# Designing an antibody Fv against a Streptomyces peptidoglycan-binding protein

Target, the Streptomyces peptidoglycan-binding protein: MPAPPENVYVVKPGDYLAVIARRLNVDWQDLAKVNGLRPPYTILPGQELVIPEAANGGREAPPYPGAGAFVIGRTNPAVVTLDEGLIRGGWTRHHDGNGYQKGPRFTEYTRRNVSDFQRSRPELRADPDGYPGPLTWKLLLS

Starting Fv, with VH and VL each numbered sequentially: VH: DVQLQESGPSLVKPSQTLSLTCSVTGDSITSGEWSWIRKFPGNRLEYMGYVDDSGRTLYNPSLKSRISITRDTSKNQYYLDLNSVTTEDTATYYCANLVDNYWGQGTLVTVSA VL: DIVLTQSPATLSVTPGNSVSLSCRASQSIKNRFHWYQQKSHESPRLLIKAATELVSGIPSRFSGSGSGTDFTLSINSVETEDFGMYFCQQNFSMPFTFGGGTKLEIK

The two are predicted to dock like this:
């Protein structure tokens, strides 16, 4: 029997889609999309999942908009994109009591949530000031 | 041309609530971040907090449960309520939008028995 | 809270001379730092934003320098209209904070 292509993962007993995606270093939503999976995202042992291209990981970060996009109180379309990455990664514990909501305004809550992400990554941990630089942007949005 | 104008009482007794209004003309308060800042005797400035275009607020922790900033978008006004004032709350109060660099003229509020 | 320490508290100068005002932050605030002027009975007037950017309409005799923790406002050839209070301000993190001010007065 031919070996499965390197771009295929065979589901094991006890696997969940999110755990598989984390182990493969891909976005679980992209993994679901390329495999035609819809809510509740059921997968079965022995099922073959096509792995999104490693260069894509399910997403490419858009170009870094520059540090000027991120000023407390200022709006910029890039902040919506930033917030989508924060929400996708679960970096949302700082908010006004009504849950974290995406929007174009960079707030103190945005800054604190970005800082949480930066503290979680060894590449960013030296200066977790909550302001996305190019590396923060790439790592959060890839 | 954007203008911010503070209004409210110039004298408040200790333990009362200080209530101020900022009337905004030339721009809508449904866009932006709208702040209160006060200047004490002796020229010390303190950032008090804001209400933004989504109605979200953030307050200086030094004012914690005493401060409330609200808005009425139909009147294009936003408000400061500061509870349980003492003589140490005597200051000139400014409404401001620091991002767009709009400031009111300031209103002196004296807290005295 | 990030403390901004301004020095000197008072600076006496003869018009035509140049001066520098200092502001130091208790931690790095990168370039999230601004200079304001406030004359008696007026609202604060923004002079320099982001540590070095001259605001439109402000005379070119004003300039800002520094980043991180140490910041300087320079006034080349002080004019009589420049006398008043000068405040630094940080918007690196909430709560925003201001320096204690430098009074620029005529000698």
């Amino acid at each position: 029997m031919p070996a499965p292509p390197e771009n295929v993962y065979v589901v094991k007993p006890g696997d969940y889609l999110a755990v598989i995606a984390r182990r493969l270093n891909v976005d679980w939503q992209d993994l679901a999309k390329v495999n035609g999976l819809r809510p509740p995202y059921t997968i079965l042992p022995g099922q073959e999942l096509v792995i999104p291209e490693a260069a894509n990981g399910g997403r490419e970060a858009p170009p870094y908009p520059g540090a000027g996009a991120f000023v407390i109180g200022r709006t910029n379309p890039a902040v919506v994109t930033l917030d989508e990455g924060l929400i996708r990664g679960g970096w949302t514990r700082h908010h006004d009591g009504n849950g974290y909501q995406k929007g174009p305004r960079f707030t103190e809550y945005t800054r604190r949530n970005v800082s949480d992400f930066q503290r979680s990554r060894p590449e960013l941990r030296a200066d977790p000031d909550g302001y996305p630089g190019p590396l923060t942007w790439k790592l959060l949005l890839s | 041309d954007v203008q911010l104008q503070e209004s409210g009482p110039s004298l408040v007794k200790p333990s009362q609530t200080l209530s101020l209004t900022c009337s905004v003309t030339g721009d809508s308060i449904t866009s932006g971040e709208w702040s209160w800042i006060r200047k004490f005797p002796g020229n010390r400035l303190e950032y008090m907090g804001y209400v933004d275009d989504s109605g979200r607020t953030l307050y200086n922790p030094s004012l914690k449960s005493r401060i409330s900033i609200t808005r009425d978008t139909s009147k294009n006004q936003y408000y400061l309520d500061l509870n349980s004032v003492t003589t140490e709350d005597t200051a000139t109060y400014y409404c401001a939008n620091l991002v767009d660099n709009y400031w009111g003229q300031g209103t002196l509020v004296t807290v005295s028995a | 809270d990030i403390v901004l320490t301004q020095s000197p508290a008072t600076l006496s100068v003869t018009p035509g001379n140049s001066v520098s005002l200092s502001c130091r932050a208790s931690q790095s605030i990168k370039n999230r730092f601004h200079w304001y002027q406030q004359k008696s009975h007026e609202s604060p007037r923004l002079l320099i934003k982001a540590a070095t950017e001259l605001v439109s309409g402000i005379p070119s005799r004003f300039s800002g320098s520094g980043s991180g923790t140490d910041f300087t406002l320079s006034i080349n050839s002080v004019e009589t209209e420049d006398f008043g209070m000068y405040f630094c301000q940080q918007n690196f993190s909430m709560p925003f904070t201001f320096g204690g001010g430098t009074k620029l007065e005529i000698k």

All structures and binding outcomes here are computed predictions, not measurements.

1. The VH E33A + VL N91P variant is predicted to be a far weaker binder than the starting Fv, which remains the parent sequence. VH E33 only grazes target G73 and R105, and VL N91 target V71, I72 and Y131, yet the variant has no reliable pose. Proline restricts the backbone and may distort CDR-L3.

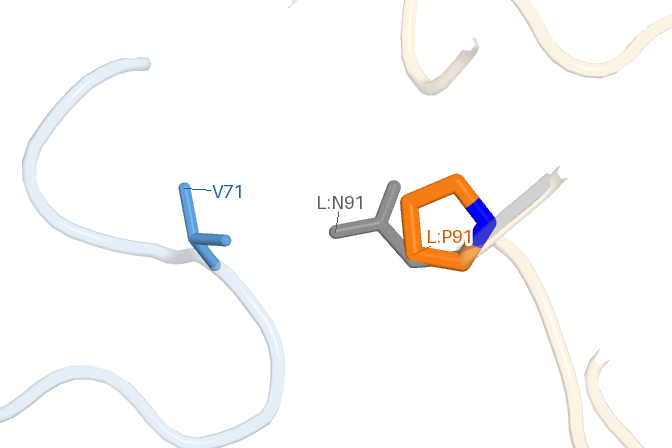
VL N91P overlaid on the parent pose near target V71, with the old side chain gray, the new orange and the target blue. Only one of the repeated predictions is pictured each time, with dashes for its possible hydrogen bonds; the text follows the consensus of the predictions, so the two can differ.

2. With VL S93R + VL F96S, the modelled complex seems more loosely bound. The arginine brings positive charge against target R111, and the small serine gives up phenylalanine's packing on target I72. New bonds elsewhere, including a salt bridge from VH D100 to target R74, apparently cannot compensate.

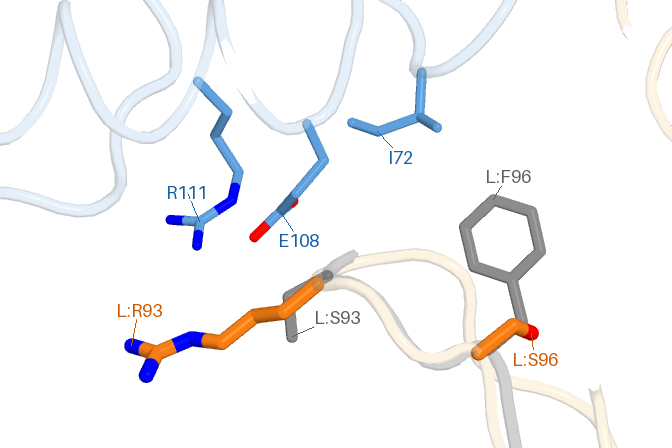
VL S93R + VL F96S with target I72, E108 and R111.

3. The VH G32L + VL M94A variant shows much poorer predicted binding. Its placement is uncertain. In the parent, VL M94 lies against target E108 and hydrogen-bonds to it through the backbone. Alanine may lose that packing, while leucine at VH 32 may crowd target R105.

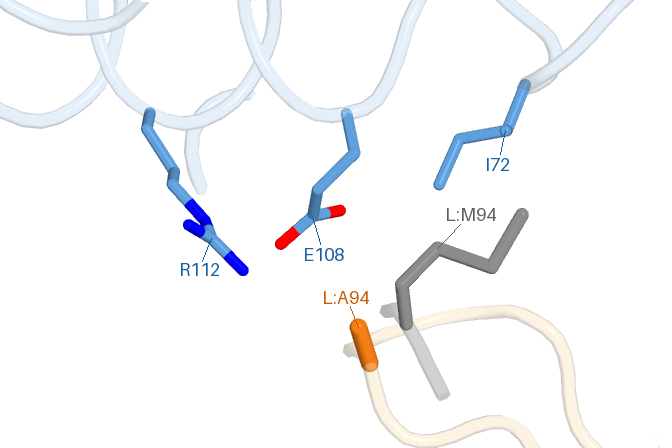
VL M94A overlaid on the parent pose near target I72, E108 and R112.

4. The VH S54I + VL N91Y variant is a stronger predicted binder and becomes the parent sequence. Isoleucine reaches target Q101, where serine had no lasting contact, and tyrosine turns a glancing touch on target V71 into packing. The VH T57 backbone also gains a hydrogen bond to target D96. Either larger side chain could explain the gain.

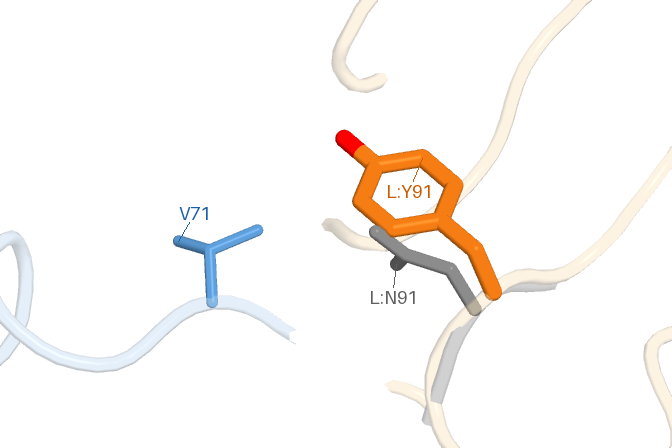
VL N91Y with target V71.

5. With VH E33M + VL R32K + VL Y91Q, the modelled complex seems more tightly bound, and all three swaps carry forward. Methionine settles against target G73, which glutamate only brushed. Lysine keeps the hydrogen bond to the target F70 backbone and adds packing on target Y131. Glutamine gives up the packing on target V71, so that contact seems dispensable.

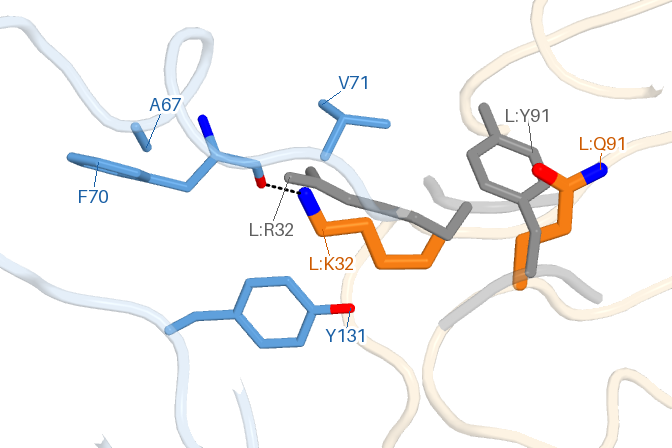
VL R32K + VL Y91Q with target A67, F70, V71 and Y131.

6. The VH S31R + VL F92I + VL S93D variant shows much poorer predicted binding. No dependable pose emerges. Isoleucine removes the ring that rested on target D129 and Y131, and arginine adds positive charge near target R105. Aspartate would sit near both target E108 and R111, making its effect hard to judge.

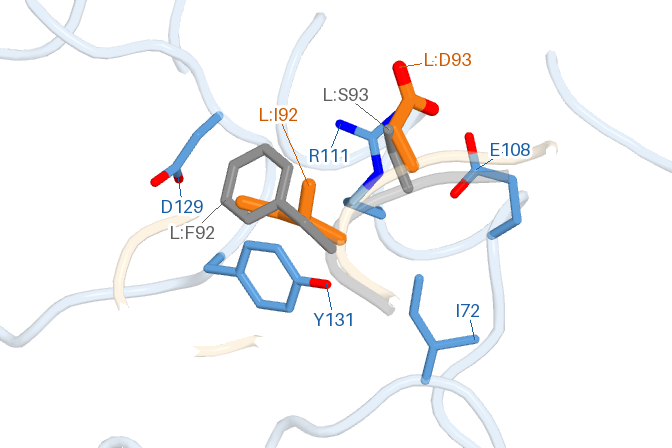
VL F92I + VL S93D overlaid on the parent pose near target E108, R111, D129 and Y131.

7. The VH Y50W + VH L58M + VH V99I variant is expected to be a far weaker binder than the parent sequence. Tryptophan packs against target Y109, methionine retains target E108 and Y109, and isoleucine retains target G73 and R74, adding a backbone hydrogen bond to the latter. These contacts do not explain the loss.

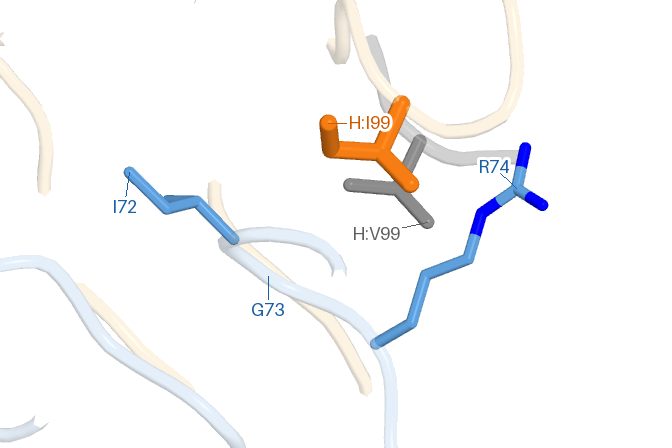
VH V99I with target I72, G73 and R74.

8. With VH S31A + VH I54T + VL F92W, the computed complex seems much more loosely bound. The Fv sits differently: VL 92 leaves target D129 and Y131 for G133 and P134, losing its backbone hydrogen bond, and neither new VH residue holds a contact. Tryptophan may be too bulky for phenylalanine's site.

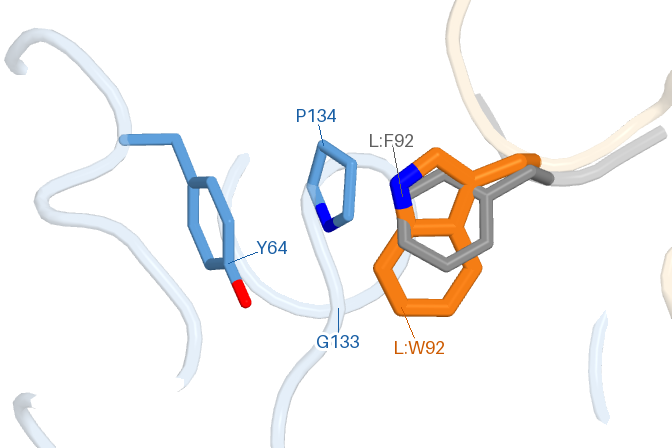
VL F92W with target Y64, G133 and P134, the parent overlaid on the variant's pose.

9. The VH D53G + VH T57L variant shows far poorer predicted binding. It cannot be placed with confidence. Glycine removes the carboxylate that forms a salt bridge with target R105, a plausible cause. VH T57 bonds to target Y109 through its backbone, which leucine could still do unless it reshapes the loop.

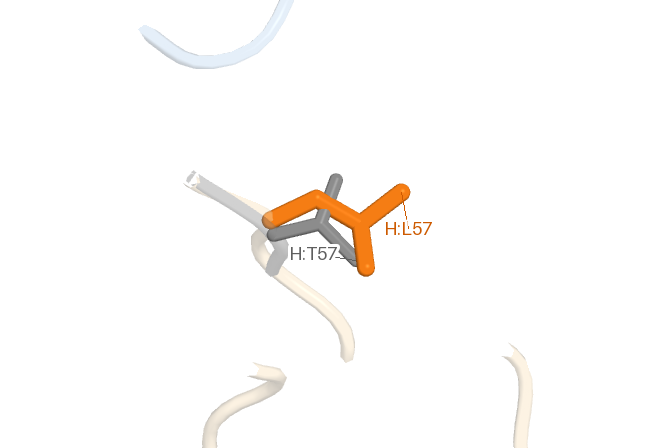
VH T57L overlaid on the parent pose.

10. The VH Y50P + VL K32R variant is predicted to be a stronger binder and becomes the parent sequence. The restored arginine holds target F70 and Y131 as lysine did. Proline drops tyrosine's faint contacts with target T107, E108 and Y109, while nearby VH D52 now packs against target R105. Proline may help indirectly by repositioning CDR-H2, though neither swap is tested alone.

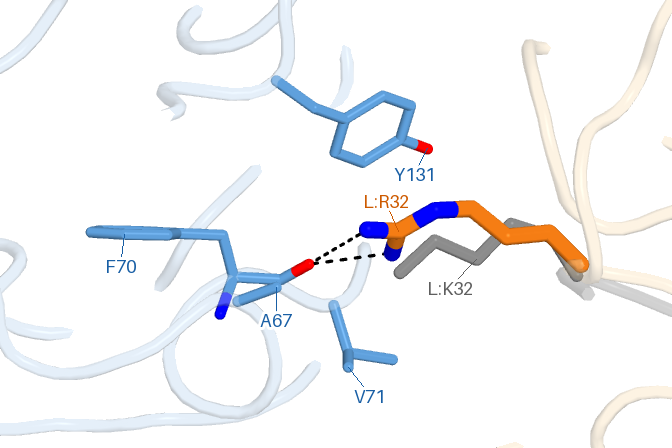
VL K32R with target A67, F70, V71 and Y131.

11. With VH I54K + VH R56K, the modelled complex seems far more loosely bound. Isoleucine's packing on target Q101 and arginine's on target D96 both fade to light touches. Position VH 56 stays positive, which suggests that charge alone does not secure its contact.

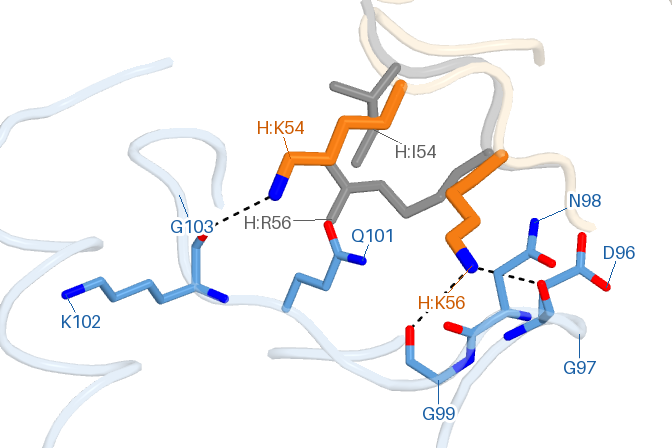
VH I54K + VH R56K with target D96, N98, Q101, K102 and G103.

12. The VH D52N + VL K30R + VL F92Y variant shows much poorer computed binding. The swaps look conservative, yet leave no trustworthy pose. Asparagine removes a negative charge beside target R105, arginine replaces the lysine bridging target D127 and D129, and tyrosine adds a hydroxyl to the ring lying on target D129 and Y131. Any of these could contribute.

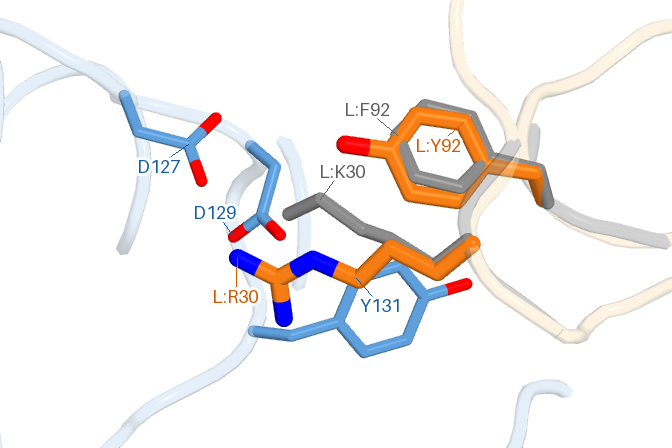
VL K30R + VL F92Y overlaid on the parent pose near target D127, D129 and Y131.

13. The VH D52E + VL K30R variant is a weaker predicted binder than the parent sequence. Arginine pairs with target D129 and meets Y131, but loses the bridge to D127. Glutamate lets go of target R105, as does VH D53, and VH I54 stops packing on target Q101. Both swaps preserve charge, so length and shape probably matter.

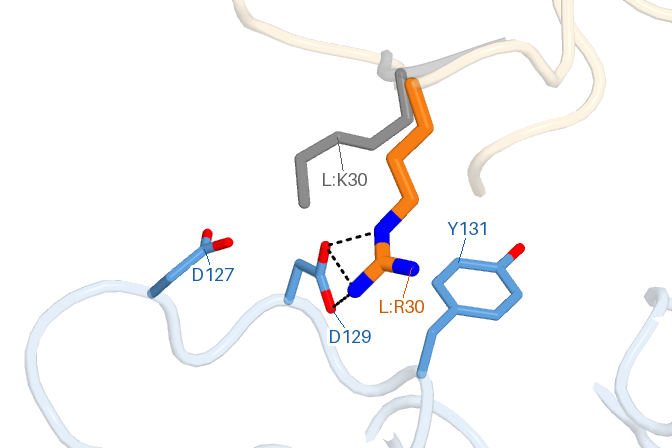
VL K30R with target D127, D129 and Y131.

14. With VH D52E + VH R56G + VH L58I, the predicted complex seems more loosely bound. Isoleucine still covers target E108 and Y109, but glycine abandons target D96. As in the previous round, VH 52 and VH 53 both lose their packing on target R105. A new hydrogen bond to that arginine from the VH G32 backbone appears insufficient.

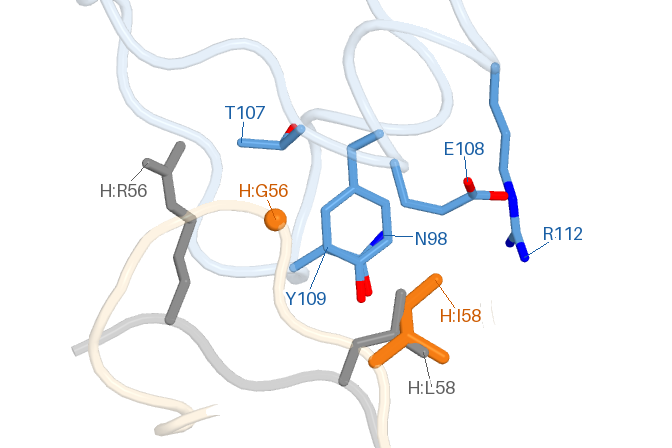
VH R56G + VH L58I with target N98, T107, E108 and Y109, the parent overlaid on the variant's pose.

15. The VH I54T + VL F96L variant shows poorer predicted binding. The smaller side chains lose target Q101 and I72 respectively, although VL Q91 gains a hydrogen bond to the target I72 backbone. Together with rounds 2 and 8, this suggests that these positions need nonpolar bulk to reach their partners.

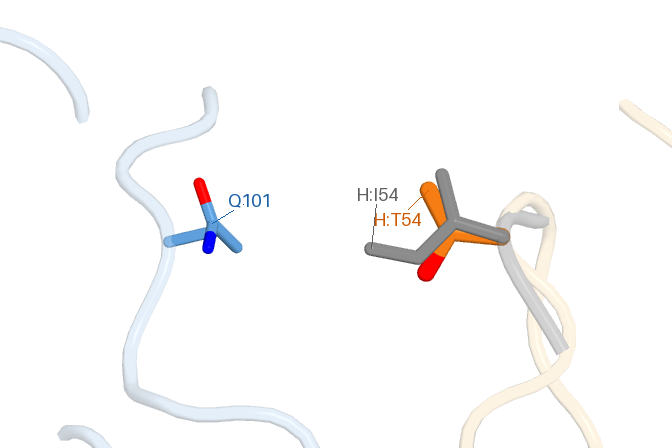
VH I54T with target Q101.

The best design comes from round 10 and is predicted to bind far better than the start, with a confidently modelled interface. Its net swaps are VH E33M + VH Y50P + VH S54I + VL N91Q.

Final Fv: VH: DVQLQESGPSLVKPSQTLSLTCSVTGDSITSGMWSWIRKFPGNRLEYMGPVDDIGRTLYNPSLKSRISITRDTSKNQYYLDLNSVTTEDTATYYCANLVDNYWGQGTLVTVSA VL: DIVLTQSPATLSVTPGNSVSLSCRASQSIKNRFHWYQQKSHESPRLLIKAATELVSGIPSRFSGSGSGTDFTLSINSVETEDFGMYFCQQQFSMPFTFGGGTKLEIK

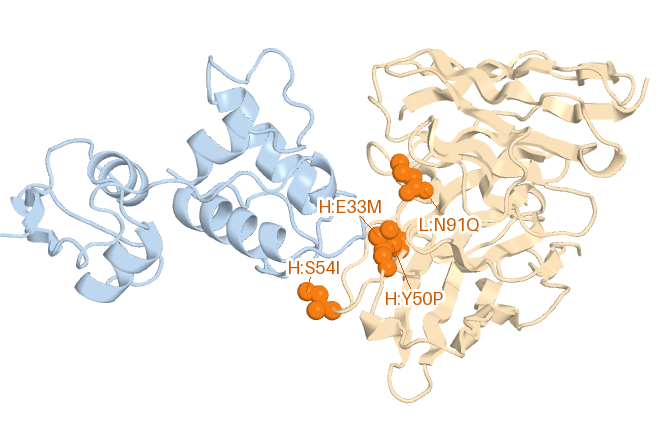
The whole final complex, with the target pale blue, the binder pale orange and side chains that differ from the start as orange spheres.

Every round combines swaps, so what this target wants at each position is an inference. The predictions favor short acids at VH 52 and VH 53 against target R105, and lysine at VL 30 spanning target D127 and D129. They favor arginine at VH 56 against target D96, while either arginine or lysine at VL 32 reaches the target F70 backbone.

For packing, they favor nonpolar side chains: VH M33 and VH V99 on target G73, VH I54 on target Q101, VH L58 and VL M94 on target E108, and phenylalanines at VL 92 and VL 96 on target Y131 and I72 respectively. Proline accompanies a gain at VH 50 but a large loss at VL 91. The predictions argue against adding positive charge near target R105 or R111, shrinking the packing residues, and resizing the charged ones, even when their charge is kept.